# Design review of a minibinder against Vibrio BetI

Target, the HTH-type transcriptional regulator BetI from Vibrio: MPKVGMPNIRKPQLVQATMTVIDRVGLHSASISLISREAGVSSGIINHYFGGKHELLQETMREILRQLSSTVTAKLNDLPKTAHVQRINAIIDGNFVGYQARRKVANTWLAFWCYSAHDTELKRLQKVNEKRLISHLKIELKAMFEPEQADIIVMGIASLIDGLWLRGTLSPEGIDVGKARLIINDYLDKQLTFYSQKQTYES

Starting binder, 81 residues: MSDEELSRRIEEIAKEVRKELGPKAPMREVMKETLRRAVEEGLSSEEDAEKIAKALSRVVDSATFADLVELLQRLTVYLRR

Predicted complex (target, then binder):
Amino acid sequence: MPKVGMPNIRKPQLVQATMTVIDRVGLHSASISLISREAGVSSGIINHYFGGKHELLQETMREILRQLSSTVTAKLNDLPKTAHVQRINAIIDGNFVGYQARRKVANTWLAFWCYSAHDTELKRLQKVNEKRLISHLKIELKAMFEPEQADIIVMGIASLIDGLWLRGTLSPEGIDVGKARLIINDYLDKQLTFYSQKQTYES
Amino acid sequence: MSDEELSRRIEEIAKEVRKELGPKAPMREVMKETLRRAVEEGLSSEEDAEKIAKALSRVVDSATFADLVELLQRLTVYLRR
């Protein structure tokens, strides 16, 4: 029987093993030895495909970000471009539901943020992720608010997404998507009513 | 009345209004009539209904019916509290 392309099979396998090890023993204690054992491969294979633990974390984060972007884009493509409320909810859900809600993924995000202070590629990946989030939100919020107001509210919502995700990740109960959605939409509703009143007073 | 009951009744009114006005009715007209009936039923005040209509004035003409219903539910609950 012909073997399926070995590098393509081994990358997803090693990414999953990396997340599993980080989740089980923490970032500091995660080693190439533990990851190779978890993946069922030799440490030499990891060095060959990735160059080491550092590069393996970078590749693991690329996969996590690819999954995030793919999920949000798929949800948005399933919705009319004029369904702004549904599209905002899809952006929220994509950051909190499914793959991104898994404990292994969350603990890898914490490792990513810890390392990004000292790693140029991880800093670049964080900037790309932030720009993607802001761009998606901005499209929808400009339909609801004047441009200057929308820019402020985009940053507010993006900050709530990050903060609620972080607080949920650090919580023993995990991420509560329903509560996160409630908090973010409550913020949005308050902005809608506030800025409509401000328009009235200016006349 | 609980927030869930209020939200459900707002949705019911919006669906009734859409059915009566027809599938091609502008969302602004669906919004206006839904708010008028919500006030008539004591679900909202005239003051709150006016705030809701103003808050949605920018988006309502491009909104889907599903978006309109969700916004009407959320803002009615928010302002009633």

The site spans three stretches of the target: Thr82 to Asn89, where a loop enters a helix; Lys142 to Pro147; and a helical face from Asn185 onward that carries the acidic Asp186 and Asp189. In helix 3 of the starting binder, Ala55 rests against target Leu192 and Thr193, Arg58 forms a salt bridge with target Glu146, and Val59 meets target Met144. In helix 4, Asp67 hydrogen-bonds to the target backbone from His84 to Gln86, Glu70 and Leu71 cover target Val85, and Arg74 pairs with target Asp189.

All structures here are computed rather than measured, so every effect on binding is a prediction. Each trial applies one mutation to the parent, the best design so far.

1. T64E, in the loop between binder helices 3 and 4, leaves predicted binding about the same. Thr64 lies against target Ala83; glutamate keeps that contact and hydrogen-bonds to target Thr82. Binder Val59 gains contact with target Ala143, but hydrogen bonds from binder Asp67 to the target Gln86 backbone and from binder Glu70 to target Asn89 disappear. The gains and losses may cancel, and the parent stays.

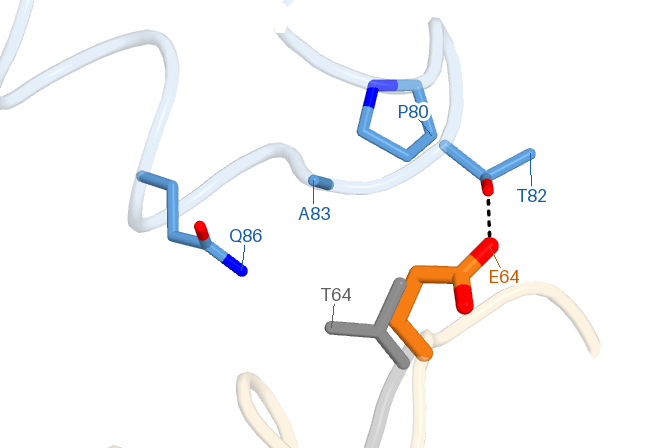
T64E, with the old side chain in gray, the new one in orange, and target Thr82, Ala83 and Gln86 in blue. Dashes in these pictures mark polar contacts in a single prediction; a bond that most other predictions lack is treated as absent in the text.

2. With A55K, in helix 3, the modelled interaction gets weaker. Alanine's methyl group fits against target Leu192 and Thr193, whereas the lysine variant cannot be placed reliably. A long, charged side chain probably does not fit where the helices approach so closely. Ala55 is retained.

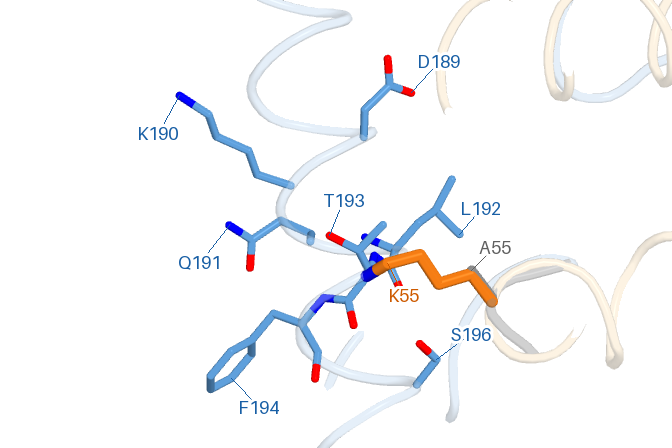
A55K overlaid on the parent's pose, near target Asp189, Leu192 and Thr193.

3. Y78K, in helix 4, outperforms the parent in silico. Tyrosine leans on target Lys190 and Thr193; lysine instead forms a salt bridge with target Asp186 and lies along Asp189. Binder Arg58 also gains a hydrogen bond to the target Lys142 backbone, and binder Val59 reaches target Ala143. An amine likely suits this acidic patch better than an aromatic ring does. Lys78 is carried forward.

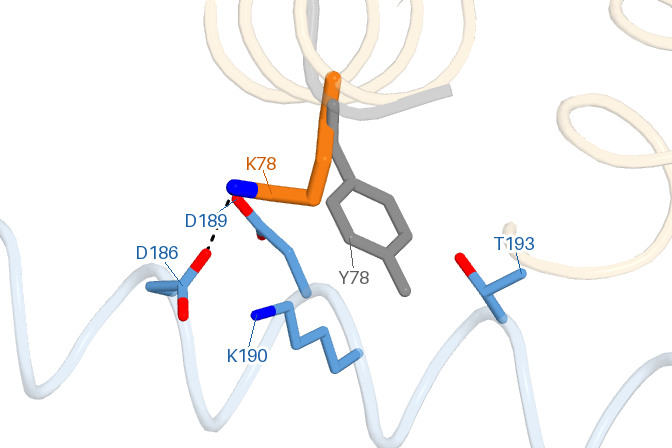
Y78K with target Asp186, Asp189, Lys190 and Thr193.

4. The helix 4 variant L79Y is predicted to bind more weakly. Both leucine and tyrosine only graze target Thr193, so the ring adds no real contact, while binder Arg58 and Val59 lose touch with target Ala143. The extra bulk may shift how the binder sits. Leu79 stays.

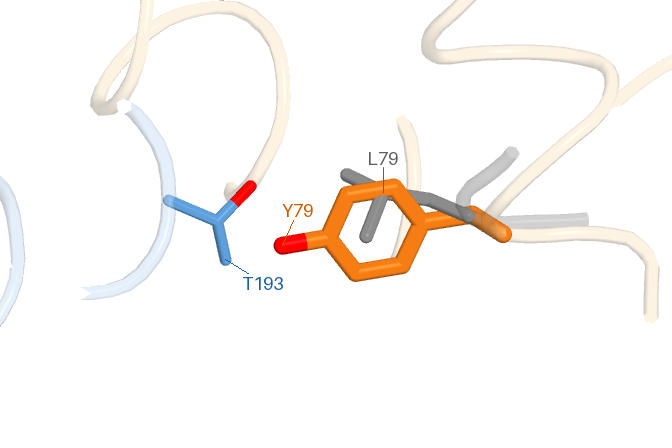
L79Y beside target Thr193.

5. S62L, in helix 3, makes the modelled interaction much weaker. Serine sits just within reach of target Thr82 and His84, and with leucine no dependable bound arrangement emerges. Crowding by the larger, nonpolar side chain is plausible, though serine's faint contacts do not establish a cause. The parent keeps Ser62.

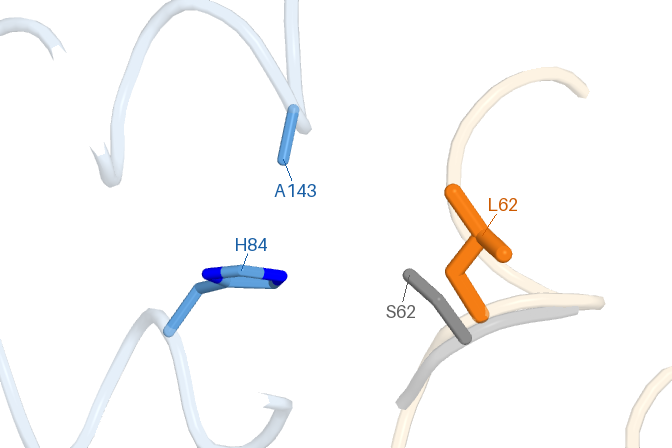
S62L with target His84 and Ala143.

6. T64Y, in the binder's loop, underperforms in silico. In this parent, threonine touches target Thr82 and Ala83; the tyrosine variant's position on the target is uncertain. Since glutamate is tolerated here, the difficulty may be the bulky ring more than the loss of threonine. The mutation is dropped.

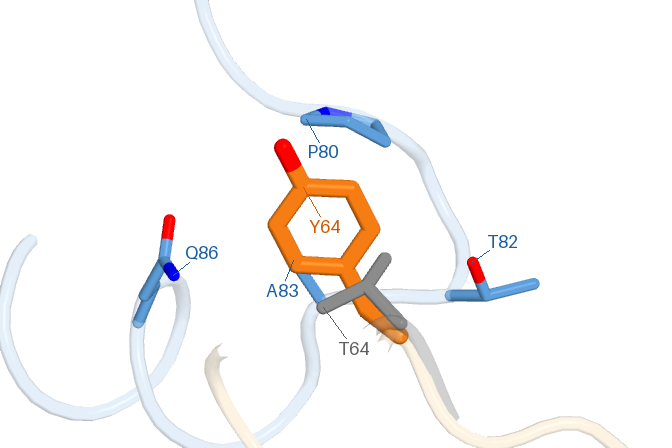
T64Y near target Pro80, Thr82, Ala83 and Gln86.

7. With K78D, the binder is predicted to bind far more weakly. The mutation removes the amine that pairs with target Asp186, and the model settles on no trustworthy complex. Repulsion between the new carboxylate and target Asp186 and Asp189 is the likely reason. Lys78 remains in the parent.

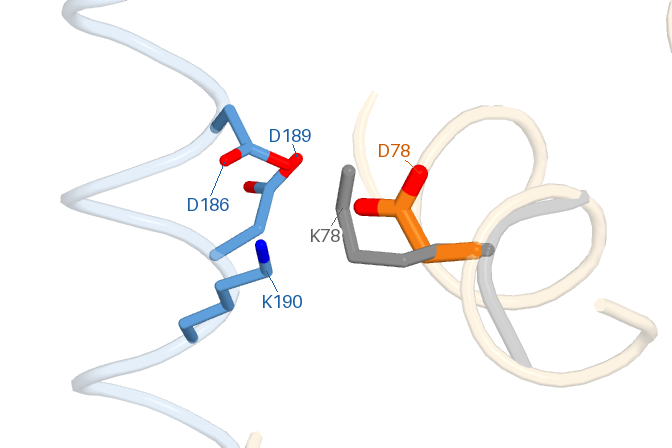
K78D overlaid on the parent's pose, with target Asp186, Asp189 and Lys190.

8. With K78N, the modelled interaction gets stronger. Asparagine gives up the salt bridge to target Asp186 and hydrogen-bonds to target Asp189, so a positive charge is evidently not required. Taken together, tyrosine, lysine, aspartate and asparagine suggest that this patch favors a compact hydrogen-bond donor with no negative charge. The Asn78 variant becomes the parent.

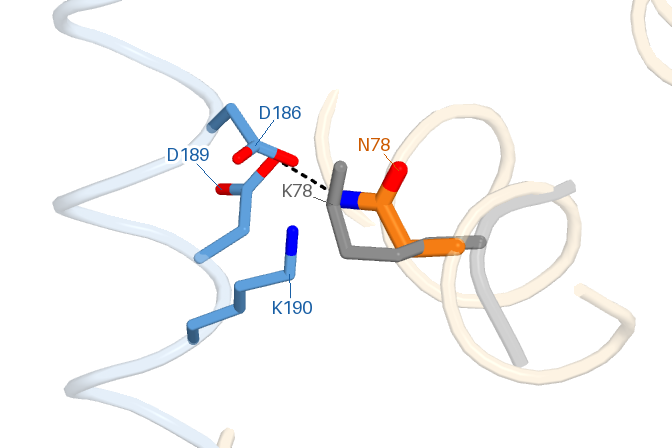
K78N with target Asp186, Asp189 and Lys190.

9. L75F, in helix 4, underperforms the parent in silico. Phenylalanine keeps leucine's contact with target Asp189 and adds target Leu192, and binder Glu70 gains a hydrogen bond to target Asn89. However, binder Ala55 loses target Leu192, and binder Arg58 loses both target Ala143 and its hydrogen bond to the Lys142 backbone. The ring appears to win its contact at the expense of helix 3. Leu75 is kept.

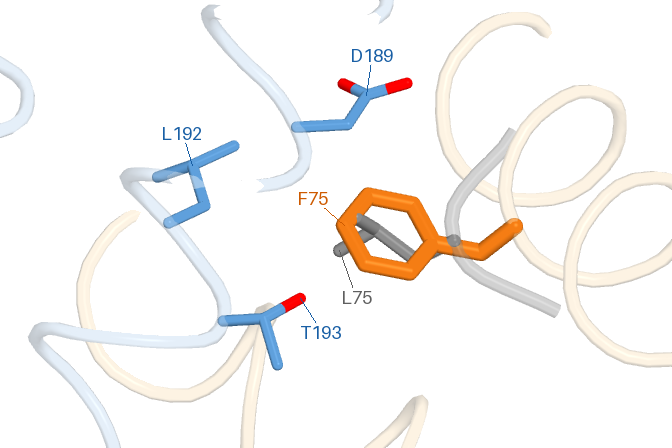
L75F with target Asp189, Leu192 and Thr193.

10. K51V, in helix 3, weakens predicted binding. Lysine only brushes target Ser196 and Gln197, whereas valine sits against target Thr193 and Gln197 and hydrogen-bonds through its own backbone to Ser196. Meanwhile, binder Ala55 parts from target Thr193, and binder Arg58 loses its bond to the target Lys142 backbone. These losses may outweigh the local gain. The parent is unchanged.

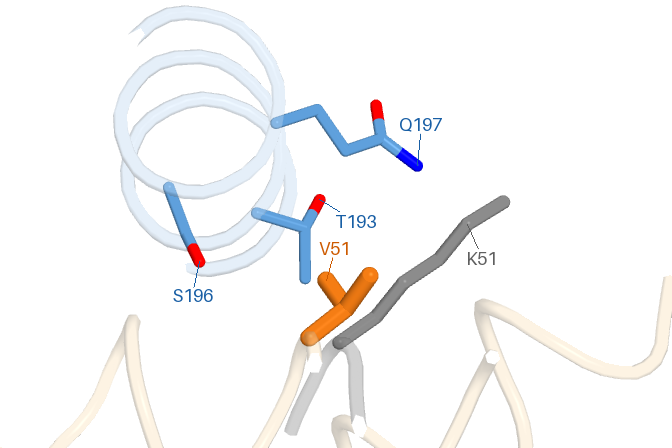
K51V with target Thr193, Ser196 and Gln197.

11. V30R, in helix 2, underperforms by a wide margin in silico. Val30 has no consistent contact with the target, yet the arginine variant lacks a reliable binding mode. Interface contacts do not explain this; a large charged residue might disturb the binder's own helical packing. Val30 stays.

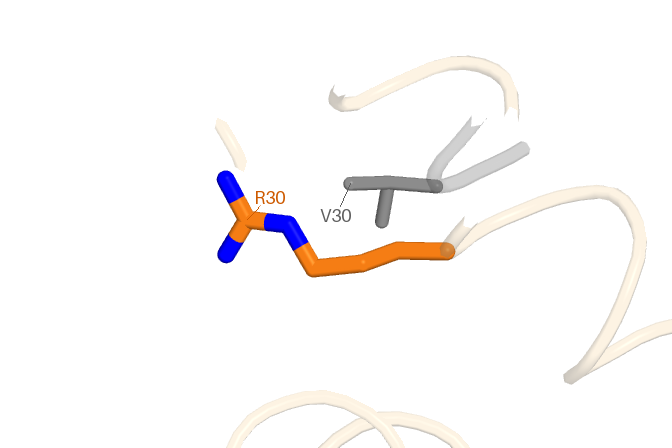
V30R, with no target residue close enough to be drawn.

12. The helix 3 variant V59F is predicted to bind more tightly. Valine touches target Ala143 and Met144; phenylalanine gives up Ala143, keeps Met144 and extends to target His84 and Val85. Binder Thr64 also gains contact with target Thr82, and binder Glu70 hydrogen-bonds to target Asn89. The ring probably fills a largely nonpolar space between two stretches of the site that valine is too short to span. Phe59 joins Asn78 in the parent.

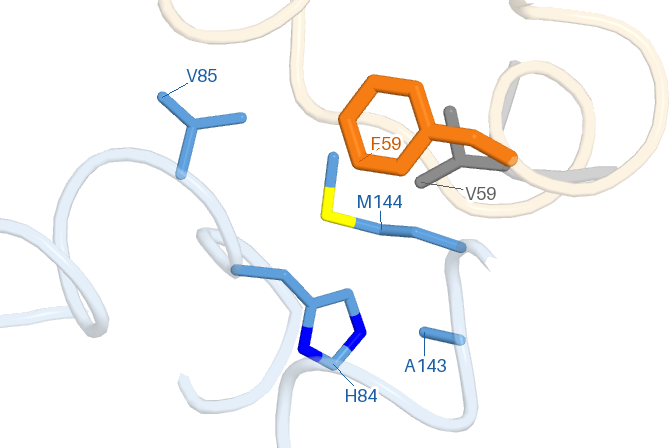
V59F among target His84, Val85, Ala143 and Met144.

13. T64E, repeated on this parent, makes no appreciable difference in silico. Glutamate preserves threonine's contacts with target Thr82 and Ala83 and adds a hydrogen bond to Thr82, this time with no losses elsewhere. That bond may be worth little because water competes for the same groups. Thr64 is retained.

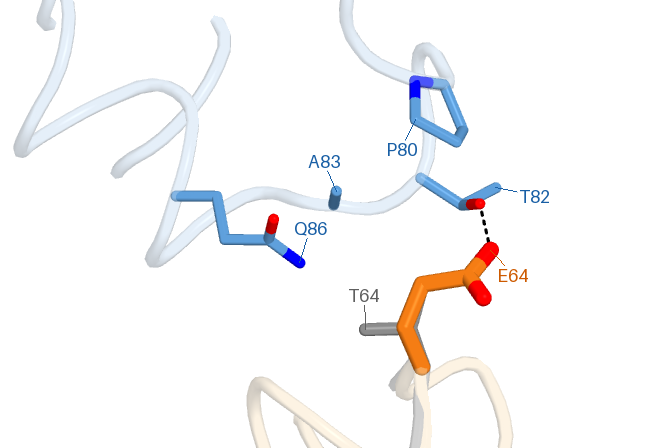
T64E near target Pro80, Thr82, Ala83 and Gln86.

14. K51V, repeated on this parent, makes the modelled interaction stronger. Lysine's marginal approach to target Ser196 and Gln197 gives way to valine resting on target Thr193, without the losses seen in trial 10. The two parents differ only by V59F, so Phe59 may seat helix 3 in a way that lets valine add nonpolar contact without displacing its neighbors. Val51 is carried forward.

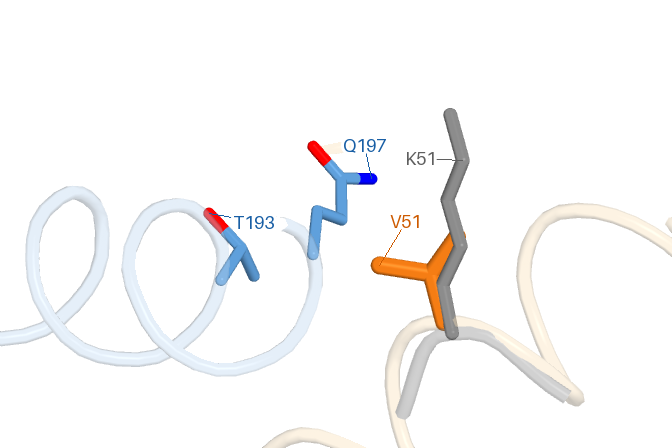
K51V with target Thr193 and Gln197.

15. D67T, in helix 4, leaves the binder predicted to bind far more weakly. Aspartate nestles against target Ala83 and Val85 and hydrogen-bonds to the backbone of His84, Val85 and Gln86, as well as to the Gln86 side chain. The threonine variant cannot be positioned with confidence. The carboxylate likely caps the exposed backbone amides at the start of the target helix, which a shorter, neutral side chain would do poorly. Asp67 stays.

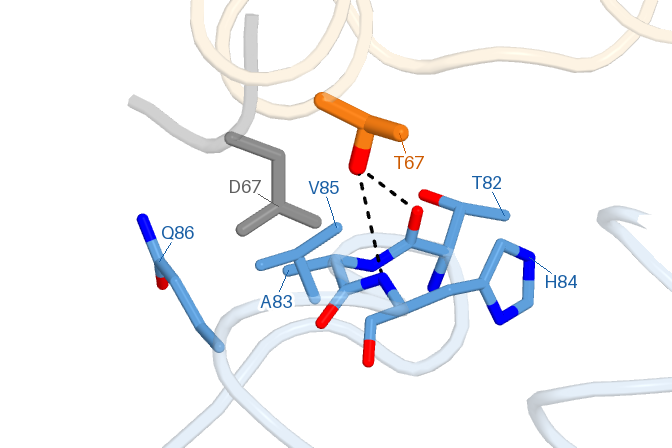
D67T with target Ala83, His84, Val85 and Gln86.

The best design comes from trial 14 and carries K51V, V59F and Y78N relative to the start. It is predicted to bind far more tightly than the starting binder, and its interface is modelled with confidence.

Final binder: MSDEELSRRIEEIAKEVRKELGPKAPMREVMKETLRRAVEEGLSSEEDAEVIAKALSRFVDSATFADLVELLQRLTVNLRR

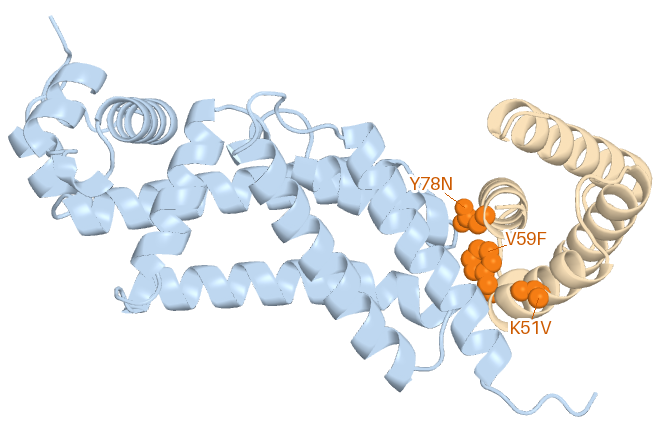
The final complex, with the target in pale blue, the binder in pale orange and the side chains that differ from the start as orange spheres.

The predictions favor a binder that engages all three stretches of the site. On helix 4, that means an aspartate at position 67 facing the target backbone from His84 to Gln86, and a compact, neutral hydrogen-bond donor at 78 facing target Asp189. On helix 3, it means an aromatic ring at 59 between target His84 and Met144, a small residue at 55 against target Leu192 and Thr193, and, once Phe59 is present, valine at 51. Binder Arg58 and Arg74 supply salt bridges to target Glu146 and Asp189, and binder Glu70 and Leu71 cover target Val85, although no trial tests these four directly.

The predictions disfavor negative charge at binder position 78, threonine at 67, long cationic side chains at 30 and 55, leucine at 62, and aromatic rings at 64, 75 and 79. They also favor judging each new contact by what happens to its neighbors, since a mutation that touches more of the target can still weaken the modelled interaction when helix 3 loses contacts.